The starting design is a nanobody (VHH) modelled against a DUF4242 domain-containing protein from an unclassified Variovorax.

Target sequence, possibly one domain of the protein: MPRYLVERTFPEGLEIPVTDVGARACGMVIANNAKRGVTWVHSYVSKDHRKSFCVYDSPNPEAIRETAGDNSLPVDTITEVTVLDPYFYRA

Starting binder: QVQLVESGGGLVQSGDSLRLSCTASGREGPIFLMGWYRQAPGKRRELVADIDNQLTAKYADSVKGRFTISRDNTKDTVYLQMNSLKPEDTAVYYCNAYILARMKDYWGKGTQVTVSS

Folding the sequences together gives this model.
């Protein structure tokens, strides 16, 4: 399954609270993504909370754009990526 | 700032119906999830129903078949039709909205629903 890095900009910033409503919303996002074969791996958020760097496994970038529409999330760029991990280099 | 205004609460008899509405104003982006929670005296606040921007709804088991949630995305308004009301439905009902592009939830001030036997 190809892996993608998705960059998003949030001009007003992300709050990133851990609330019951946030947990429910996260579950619904995951379900919406799964309908299109998209699996959320994890995300990074900039220190100012205005950019996110979301990692997905997805069949193609079109599925990612469709999930962004389903979830009402912005997309700046979608880049196909490969993982480099120091553990890979240990015999 | 997002502000949520509820309406439609009141005092009714067991078996009656009420319709709650909640309108969001001042939104800072599309609202992903809207819903209703309730809190009775001495109890924790609990989900009654919510509905996402794709109009997929979820209900608490205690209200399935009696309550219906709906949403008008053009007006940022959520409705709760409450039929066959019971005394145990007595609570303050709170409107909630979640904006995914902010990862932030917003709450109304609540509307009292009282069901007498």
């Amino acid at each position: 399954m190809p892996r993608y890095l998705v960059e998003r900009t949030f001009p007003e910033g992300l709050e990133i609270p851990v609330t019951d409503v946030g947990a429910r919303a996260c579950g619904m996002v995951i379900a919406n993504n799964a309908k299109r074969g998209v699996t959320w791996v994890h995300s990074y958020v900039s220190k100012d909370h205005r950019k996110s760097f979301c990692v997905y496994d997805s069949p193609n970038p079109e599925a990612i754009r469709e999930t962004a529409g389903d979830n009402s999330l912005p997309v700046d760029t979608i880049t196909e990526v490969t993982v480099l991990d120091p553990y890979f280099y240990r015999a | 700032q997002v502000q949520l205004v509820e309406s439609g609460g009141g005092l009714v008899q067991s078996g009656d119906s009420l319709r709650l509405s909640c309108t969001a104003s001042g939104r800072e982006g599309p609202i992903f999830l809207m819903g209703w929670y309730r809190q009775a005296p001495g109890k924790r606040r609990e989900l009654v129903a919510d509905i996402d921007n794709q109009l997929t709804a979820k209900y608490a088991d205690s209200v399935k078949g009696r309550f219906t949630i709906s949403r008008d995305n053009t007006k940022d308004t959520v409705y709760l039709q409450m039929n066959s009301l019971k005394p145990e439905d007595t609570a303050v009902y709170y409107c909630n909205a979640y904006i995914l592009a902010r990862m932030k939830d917003y709450w109304g001030k609540g509307t009292q629903v009282t069901v007498s036997s």

Numbering runs sequentially along each chain and follows no antibody scheme. All structures and binding effects here are predictions, however plausible, and none has been measured.

The binder's Phe32 and Leu33 (CDR1) and Tyr98 and Leu100 (CDR3) cover a largely nonpolar helical patch formed by the target's Val21, Gly22, Ala25, Met28 and Val29. CDR2 reaches the target's Arg24, Asp70 and Ser72, while CDR3 follows a target loop carrying Glu12 and Glu15. Each candidate makes substitutions in the baseline, the best binder so far, and is compared with it.

Is Lys104→Val in CDR3 bad news for binding?

Result: No, the predicted effect is neutral. Lys104 lies against the target's Glu15 and forms a salt bridge with it. Valine keeps the contact without the charge, suggesting that this bridge contributes little on balance. The baseline stays.

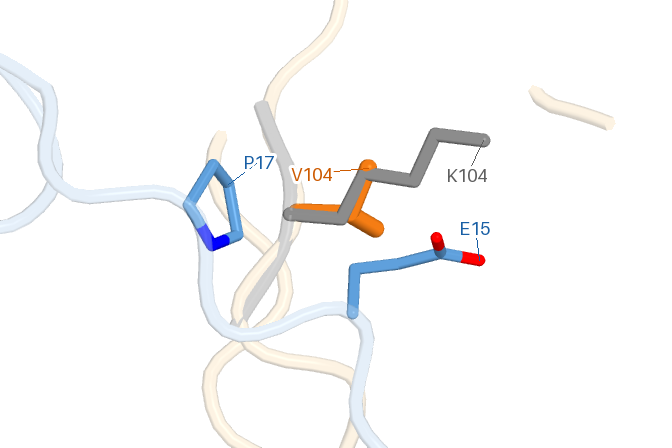
Lys104→Val beside target Glu15 and Pro17, with the old side chain gray, the new one orange and target residues blue. Here and below, any dashes link polar atoms that lie close in one sampled model; the description keeps to bonds found in a majority of the models.

With Phe32→Tyr in CDR1 and Arg102→Phe in CDR3, does the binder hold on as well as before?

Result: No, its predicted hold is far weaker, and no reliable pose emerges. In the baseline, Phe32 touches the target's Ala25, Met28, Val29 and Asn71, while Arg102 forms a salt bridge with target Glu15. Adding a hydroxyl at a mostly nonpolar site or removing a charge beside an acidic loop could each be costly.

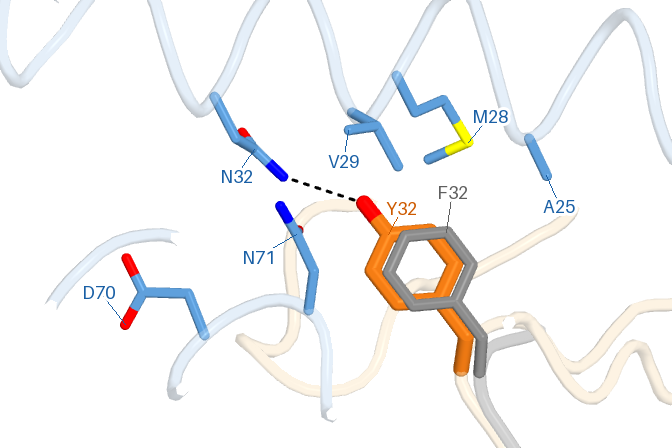
Phe32→Tyr with target Ala25, Met28, Val29, Asn32, Asp70 and Asn71.

Do Asp50→Ala in CDR2 and Asp105→Met in CDR3 help, hurt or make no difference?

Result: They hurt predicted binding badly, leaving the placement uncertain. Alanine cannot reproduce Asp50's salt bridge with the target's Arg24, and methionine puts a longer chain where Asp105 meets target Val21. The lost bridge is a plausible cause, but the two effects cannot be separated.

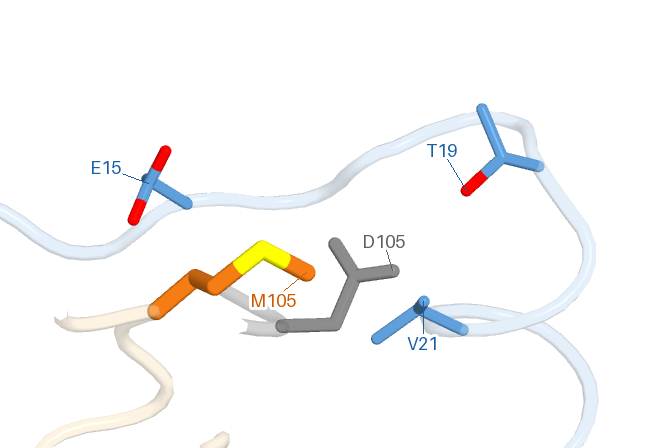
Asp105→Met near target Glu15, Thr19 and Val21.

Is binding preserved, improved or reduced following Lys104→Leu in CDR3?

Result: Preserved, according to the prediction. Like valine, leucine rests against the target's Glu15 without a salt bridge. An aliphatic side chain seems sufficient here, but it offers no clear gain, so Lys104 remains.

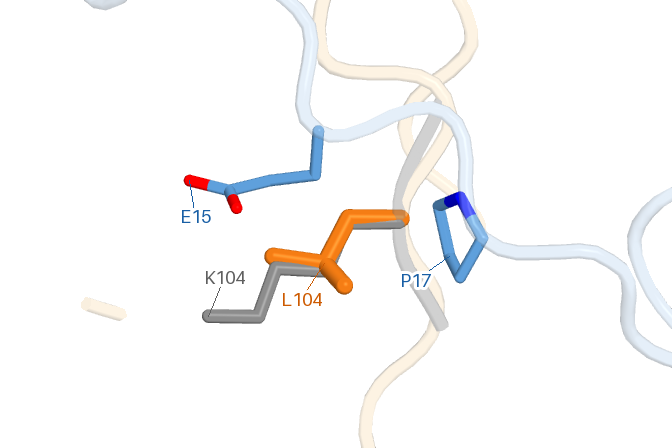
Lys104→Leu beside target Glu15 and Pro17.

Does Asp105→Tyr in CDR3 spell trouble for binding?

Result: Yes, predicted binding suffers. Tyrosine keeps the contact with the target's Val21, reaches its Glu15 and Pro17, and hydrogen-bonds to the Glu15 backbone. However, the pose shifts: the binder's Phe32 leaves target Val29 and Asn71 and picks up Arg24. The new contacts, including a salt bridge from binder Lys58 to target Asp20, apparently do not repay that displacement.

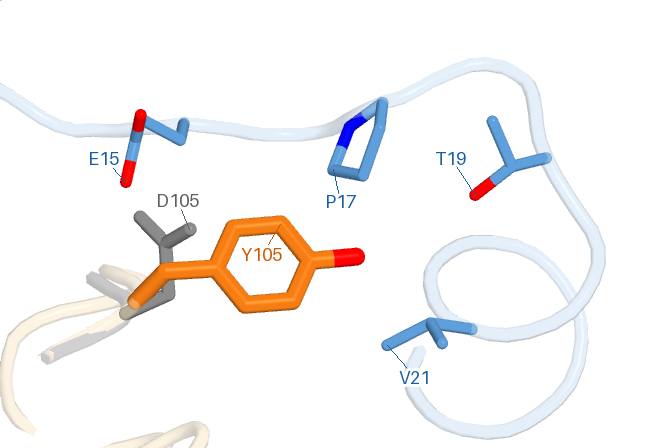
Asp105→Tyr with target Glu15, Pro17, Thr19 and Val21, the old binder laid onto the new pose.

Does the binder keep its grip with Asp50→Tyr, Asp52→Ile and Lys58→Asp in CDR2, plus Ala101→Trp in CDR3?

Result: No, the expected grip is much weaker, with no dependable pose. The candidate removes Asp50's bridge to the target's Arg24, reverses Lys58's charge near that arginine, and changes the side chain touching target Met28. It also puts a large ring where little Ala101 meets target Phe10. Lost charge pairing and crowding are both possible explanations.

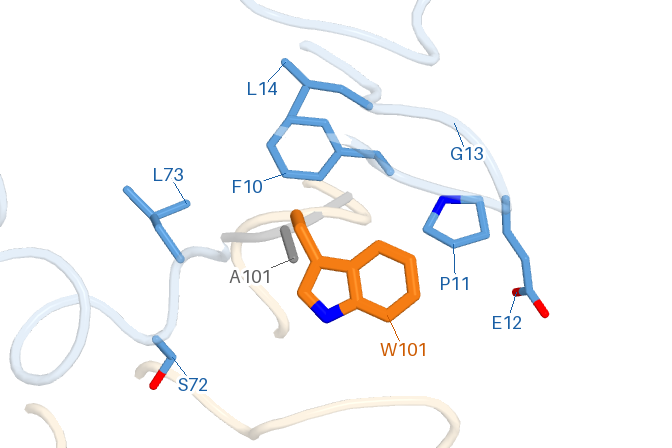
Ala101→Trp among target Phe10, Glu12, Leu14, Ser72 and Leu73.

How does Tyr98→Trp in CDR3 rate: helpful, harmful or neutral?

Result: Very harmful to predicted binding, and the binder cannot be placed with confidence. Tyr98 lies across the target's Val21, Gly22 and Ala25, whose small side chains let a ring approach the helix closely. Tryptophan's larger double ring may not fit that space.

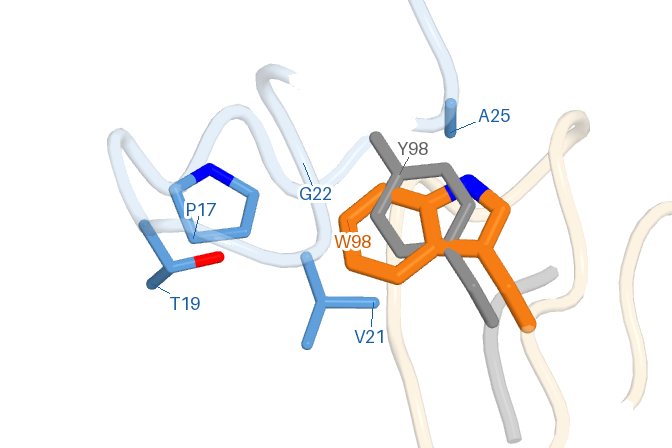
Tyr98→Trp with target Pro17, Thr19, Val21, Gly22 and Ala25.

Is binding preserved, improved or reduced after Lys104→Tyr and Asp105→Asn in CDR3?

Result: Greatly reduced in the prediction, which finds no convincing pose. These positions normally meet the target's Glu15 and Val21, respectively. Valine and leucine are tolerated at 104, so losing lysine's charge is an unlikely explanation by itself. The aromatic bulk, the new amide or their combination could be responsible.

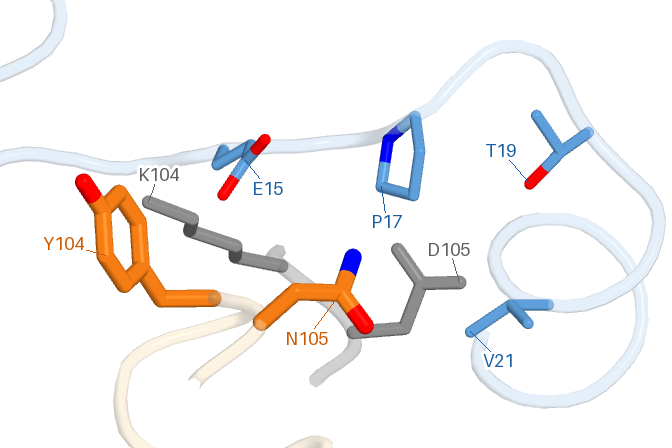
Lys104→Tyr and Asp105→Asn near target Glu15, Pro17, Thr19 and Val21.

Is Tyr98→Leu in CDR3 bad news for binding?

Result: Yes, predicted binding falls and the pose is uncertain. Leucine is hydrophobic but lacks the flat ring and hydroxyl that Tyr98 brings to the target's Val21, Gly22 and Ala25. With both a larger and a smaller replacement faring worse, this site seems to depend on a particular shape.

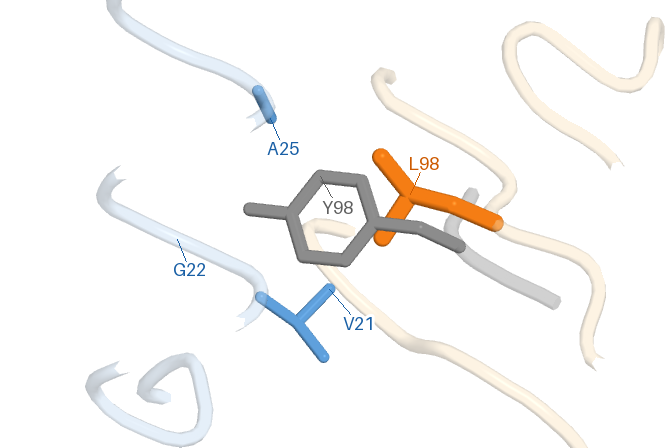
Tyr98→Leu against target Val21, Gly22 and Ala25.

Does the Gln54→Leu variant, altered in CDR2, hold the target as well as before?

Result: Yes, and it is predicted to hold better. Glutamine only grazes the target's Asp70, whereas leucine settles against it, suggesting that even a charged residue offers useful packing surface. A like-charge approach between binder Lys58 and target Arg24 also disappears, though that happens with Lys104→Val too, without benefit. This candidate becomes the baseline.

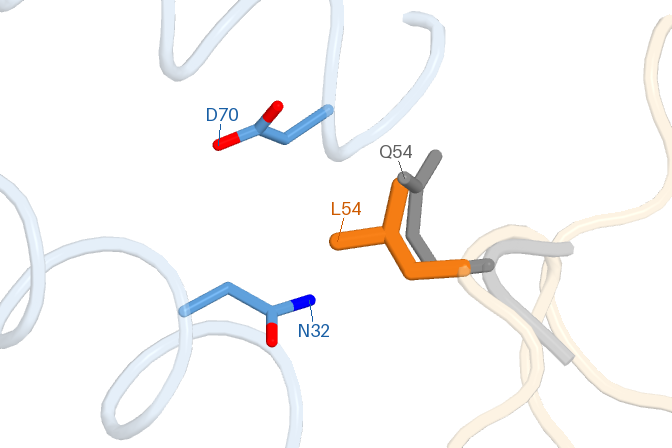
Gln54→Leu beside target Asn32 and Asp70.

Do Ala101→Ile and Arg102→Leu in CDR3 help, hurt or leave binding unchanged?

Result: They hurt severely in the model, and no trustworthy pose remains. Isoleucine adds branched bulk where Ala101 touches the target's Phe10. Leucine removes the charge with which Arg102, in this baseline, bridges to target Glu12 and Glu15. Either change might unseat this stretch of CDR3.

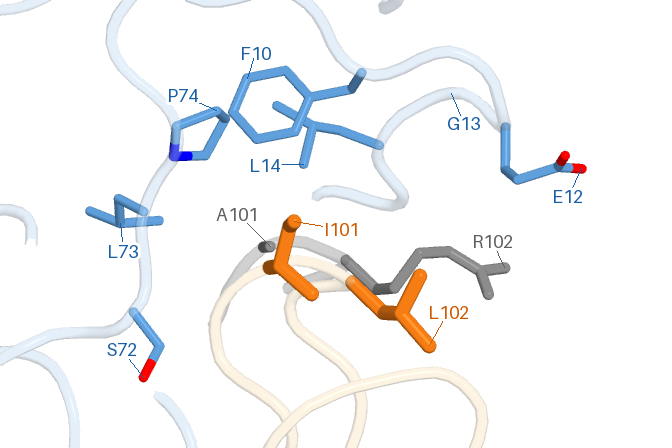
Ala101→Ile and Arg102→Leu with target Phe10, Glu12, Gly13, Leu14 and Leu73.

Is binding preserved, improved or reduced by Asp52→Tyr and Leu54→Ile in CDR2 together with Tyr98→Arg and Leu100→Tyr in CDR3?

Result: Predicted binding is sharply reduced, and the placement is unresolved. Arginine brings charge to Tyr98's nonpolar site, and tyrosine enlarges the residue nestled against the target's Val29, Asn71 and Leu73. Both are plausible culprits, though the changes beside target Met28 and Asp70 may also contribute.

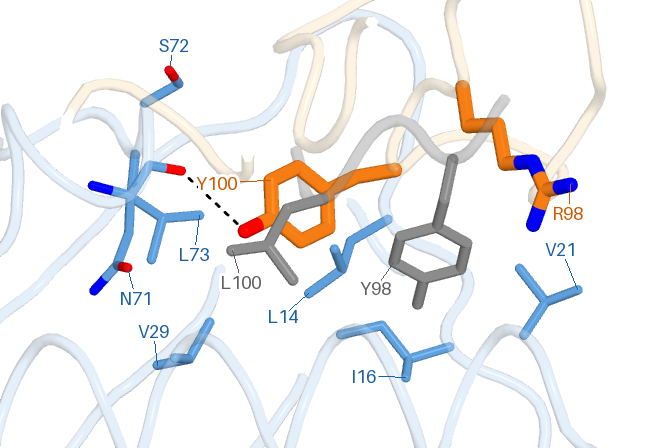
Leu100→Tyr and Tyr98→Arg with target Leu14, Ile16, Val21, Val29, Asn71 and Leu73.

Are Asp52→Met, Leu54→Ile, Leu55→Gly and Lys58→Asp, all in CDR2, bad news for binding?

Result: No, good news: predicted binding rises. Met52 rests on the target's Met28, which aspartate only brushed, and Asp58 forms a salt bridge with target Arg24, where lysine offered a matching positive charge. Ile54 maintains the contact with target Asp70, and position 55 has no steady contact before or after. Better packing and charge pairing probably contribute, but no substitution is isolated. All four enter the baseline.

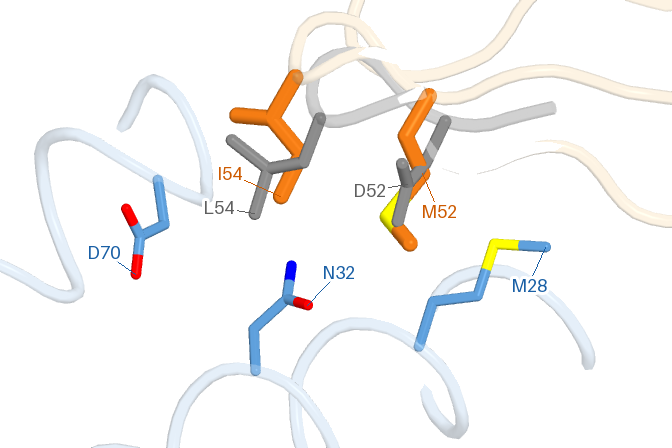
Leu54→Ile and Asp52→Met with target Met28, Asn32 and Asp70.

Does the binder hold on equally well with Arg102→Lys in CDR3?

Result: Yes, about as well in the prediction. Lysine retains the salt bridge with the target's Glu12 and the backbone-to-backbone hydrogen bond with its Glu15. It loses the bridge to Glu15 and the hydrogen bond to the Gly13 backbone, so those seem dispensable. The baseline keeps arginine.

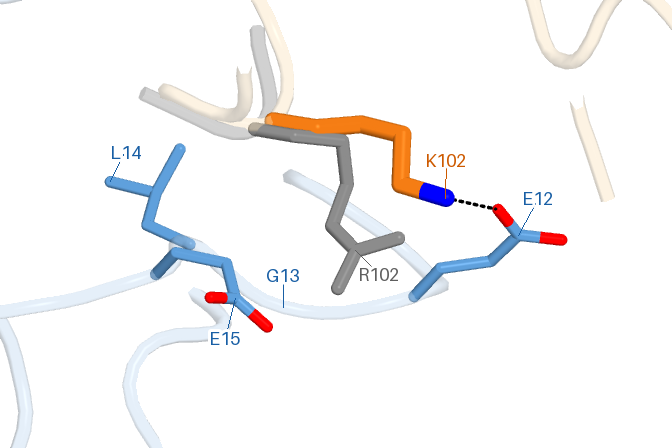
Arg102→Lys along target Glu12, Gly13, Leu14 and Glu15.

How does Asp50→Leu in CDR2 paired with Arg102→Lys in CDR3 rate: helpful, harmful or neutral?

Result: Strongly harmful to computed binding. Lys102 makes the same contacts as when it is introduced alone with little effect, which points to Asp50→Leu. Leucine touches the target's Arg24 but cannot pair with its charge. The binder's Asp58 also loses its bridge to Arg24, and Ile54 leaves target Asp70, suggesting that Asp50 helps seat the whole of CDR2.

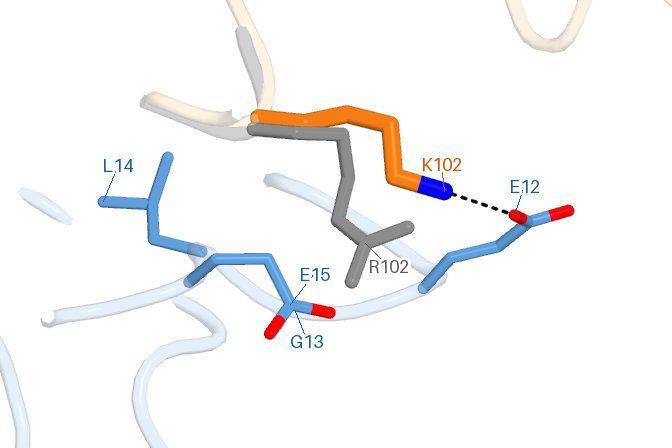
Arg102→Lys with target Glu12, Gly13, Leu14 and Glu15.

Is binding preserved, improved or reduced following Glu28→Thr in CDR1 and Asp105→Ser in CDR3?

Result: Improved, as modelled. The binder's Glu28 sits close to the target's like-charged Glu12, while threonine makes no lasting contact. Ser105 gives up the hydrogen bond that Asp105 makes to target Thr19 in this baseline and only skims Val21. Binder Arg102 also loses its Glu15 salt bridge. Relief of repulsion may outweigh these losses, although neither substitution is tested alone. Both are carried forward.

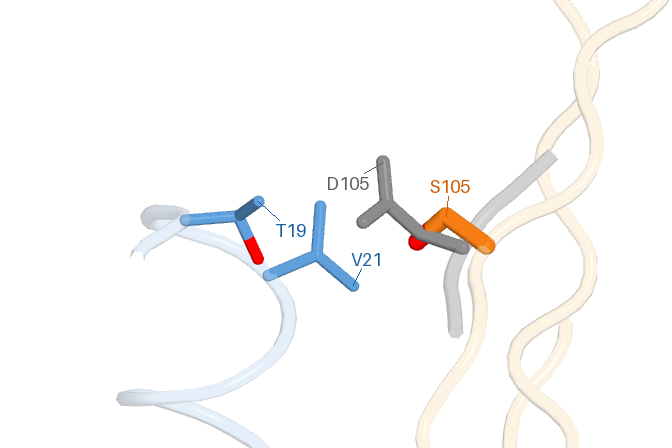
Asp105→Ser near target Thr19 and Val21.

Do Arg27→Gly and Phe32→Leu in CDR1, Asn53→Ser in CDR2 and Arg102→Ser in CDR3 spell trouble for binding?

Result: Yes, expected binding declines. Gly27 loses arginine's salt bridge with the target's Glu12. Leu32 keeps target Asn71 but releases Ala25, Met28 and Val29. Ser53 loses the hydrogen bonds to target Ser72 and the Asp70 backbone, and Ser102 keeps only its backbone bond with target Glu15. Each shorter side chain gives up something, so the cost may be shared. The baseline stands.

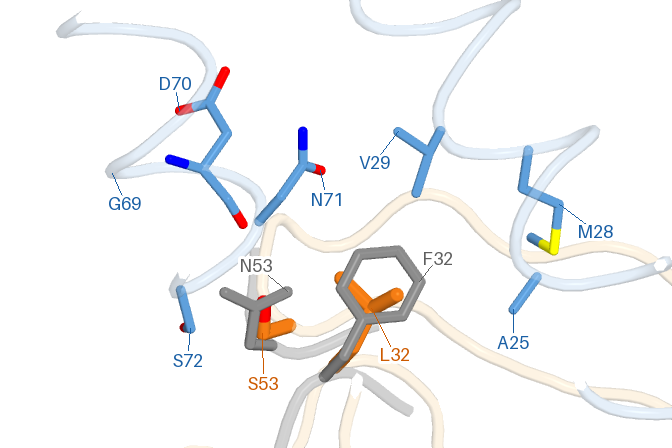
Phe32→Leu and Asn53→Ser with target Ala25, Met28, Val29, Asp70, Asn71 and Ser72.

The best design overall carries Glu28→Thr, Asp52→Met, Gln54→Ile, Leu55→Gly, Lys58→Asp and Asp105→Ser. It is predicted to bind far better than the start, and its modelled interface is confident.

Final binder: QVQLVESGGGLVQSGDSLRLSCTASGRTGPIFLMGWYRQAPGKRRELVADIMNIGTADYADSVKGRFTISRDNTKDTVYLQMNSLKPEDTAVYYCNAYILARMKSYWGKGTQVTVSS

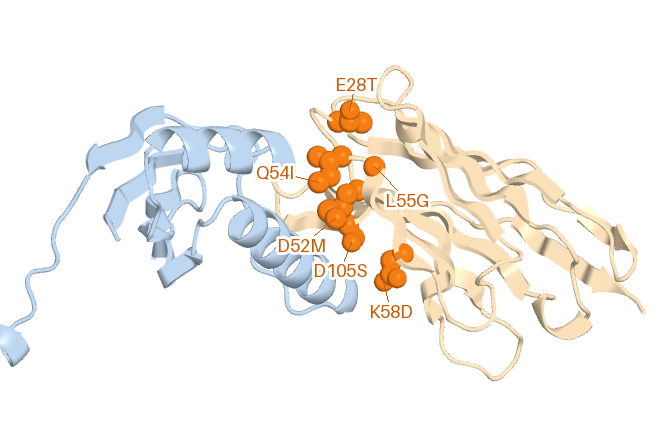
The whole final complex, with the target pale blue, the binder pale orange and side chains that differ from the start as orange spheres.

The predictions favor a closely fitted hydrophobic centre: binder Tyr98 over the target's Val21, Gly22 and Ala25, Phe32 against its Met28 and Val29, and Leu100 reaching its Leu73. Tyr98 has the most direct support, since both single replacements fare worse. Around this centre, they favor nonpolar side chains at binder positions 52 and 54, a small Ala101 beside target Phe10, and Asn53 hydrogen-bonding to target Asp70 and Ser72, though only position 54 is tested alone.

They also favor complementary charges. The target's Arg24 is best met by Asp50, supported by Asp58. The acidic loop around its Glu12 suits Arg27, arginine or lysine at 102, and an uncharged residue at 28. Binder position 104 accepts lysine, valine or leucine. The changes to avoid are removing the acid at 50, reshaping Tyr98, placing like charges together, and adding a bulky ring at 105, where extra contacts come with a shifted pose and weaker predicted binding.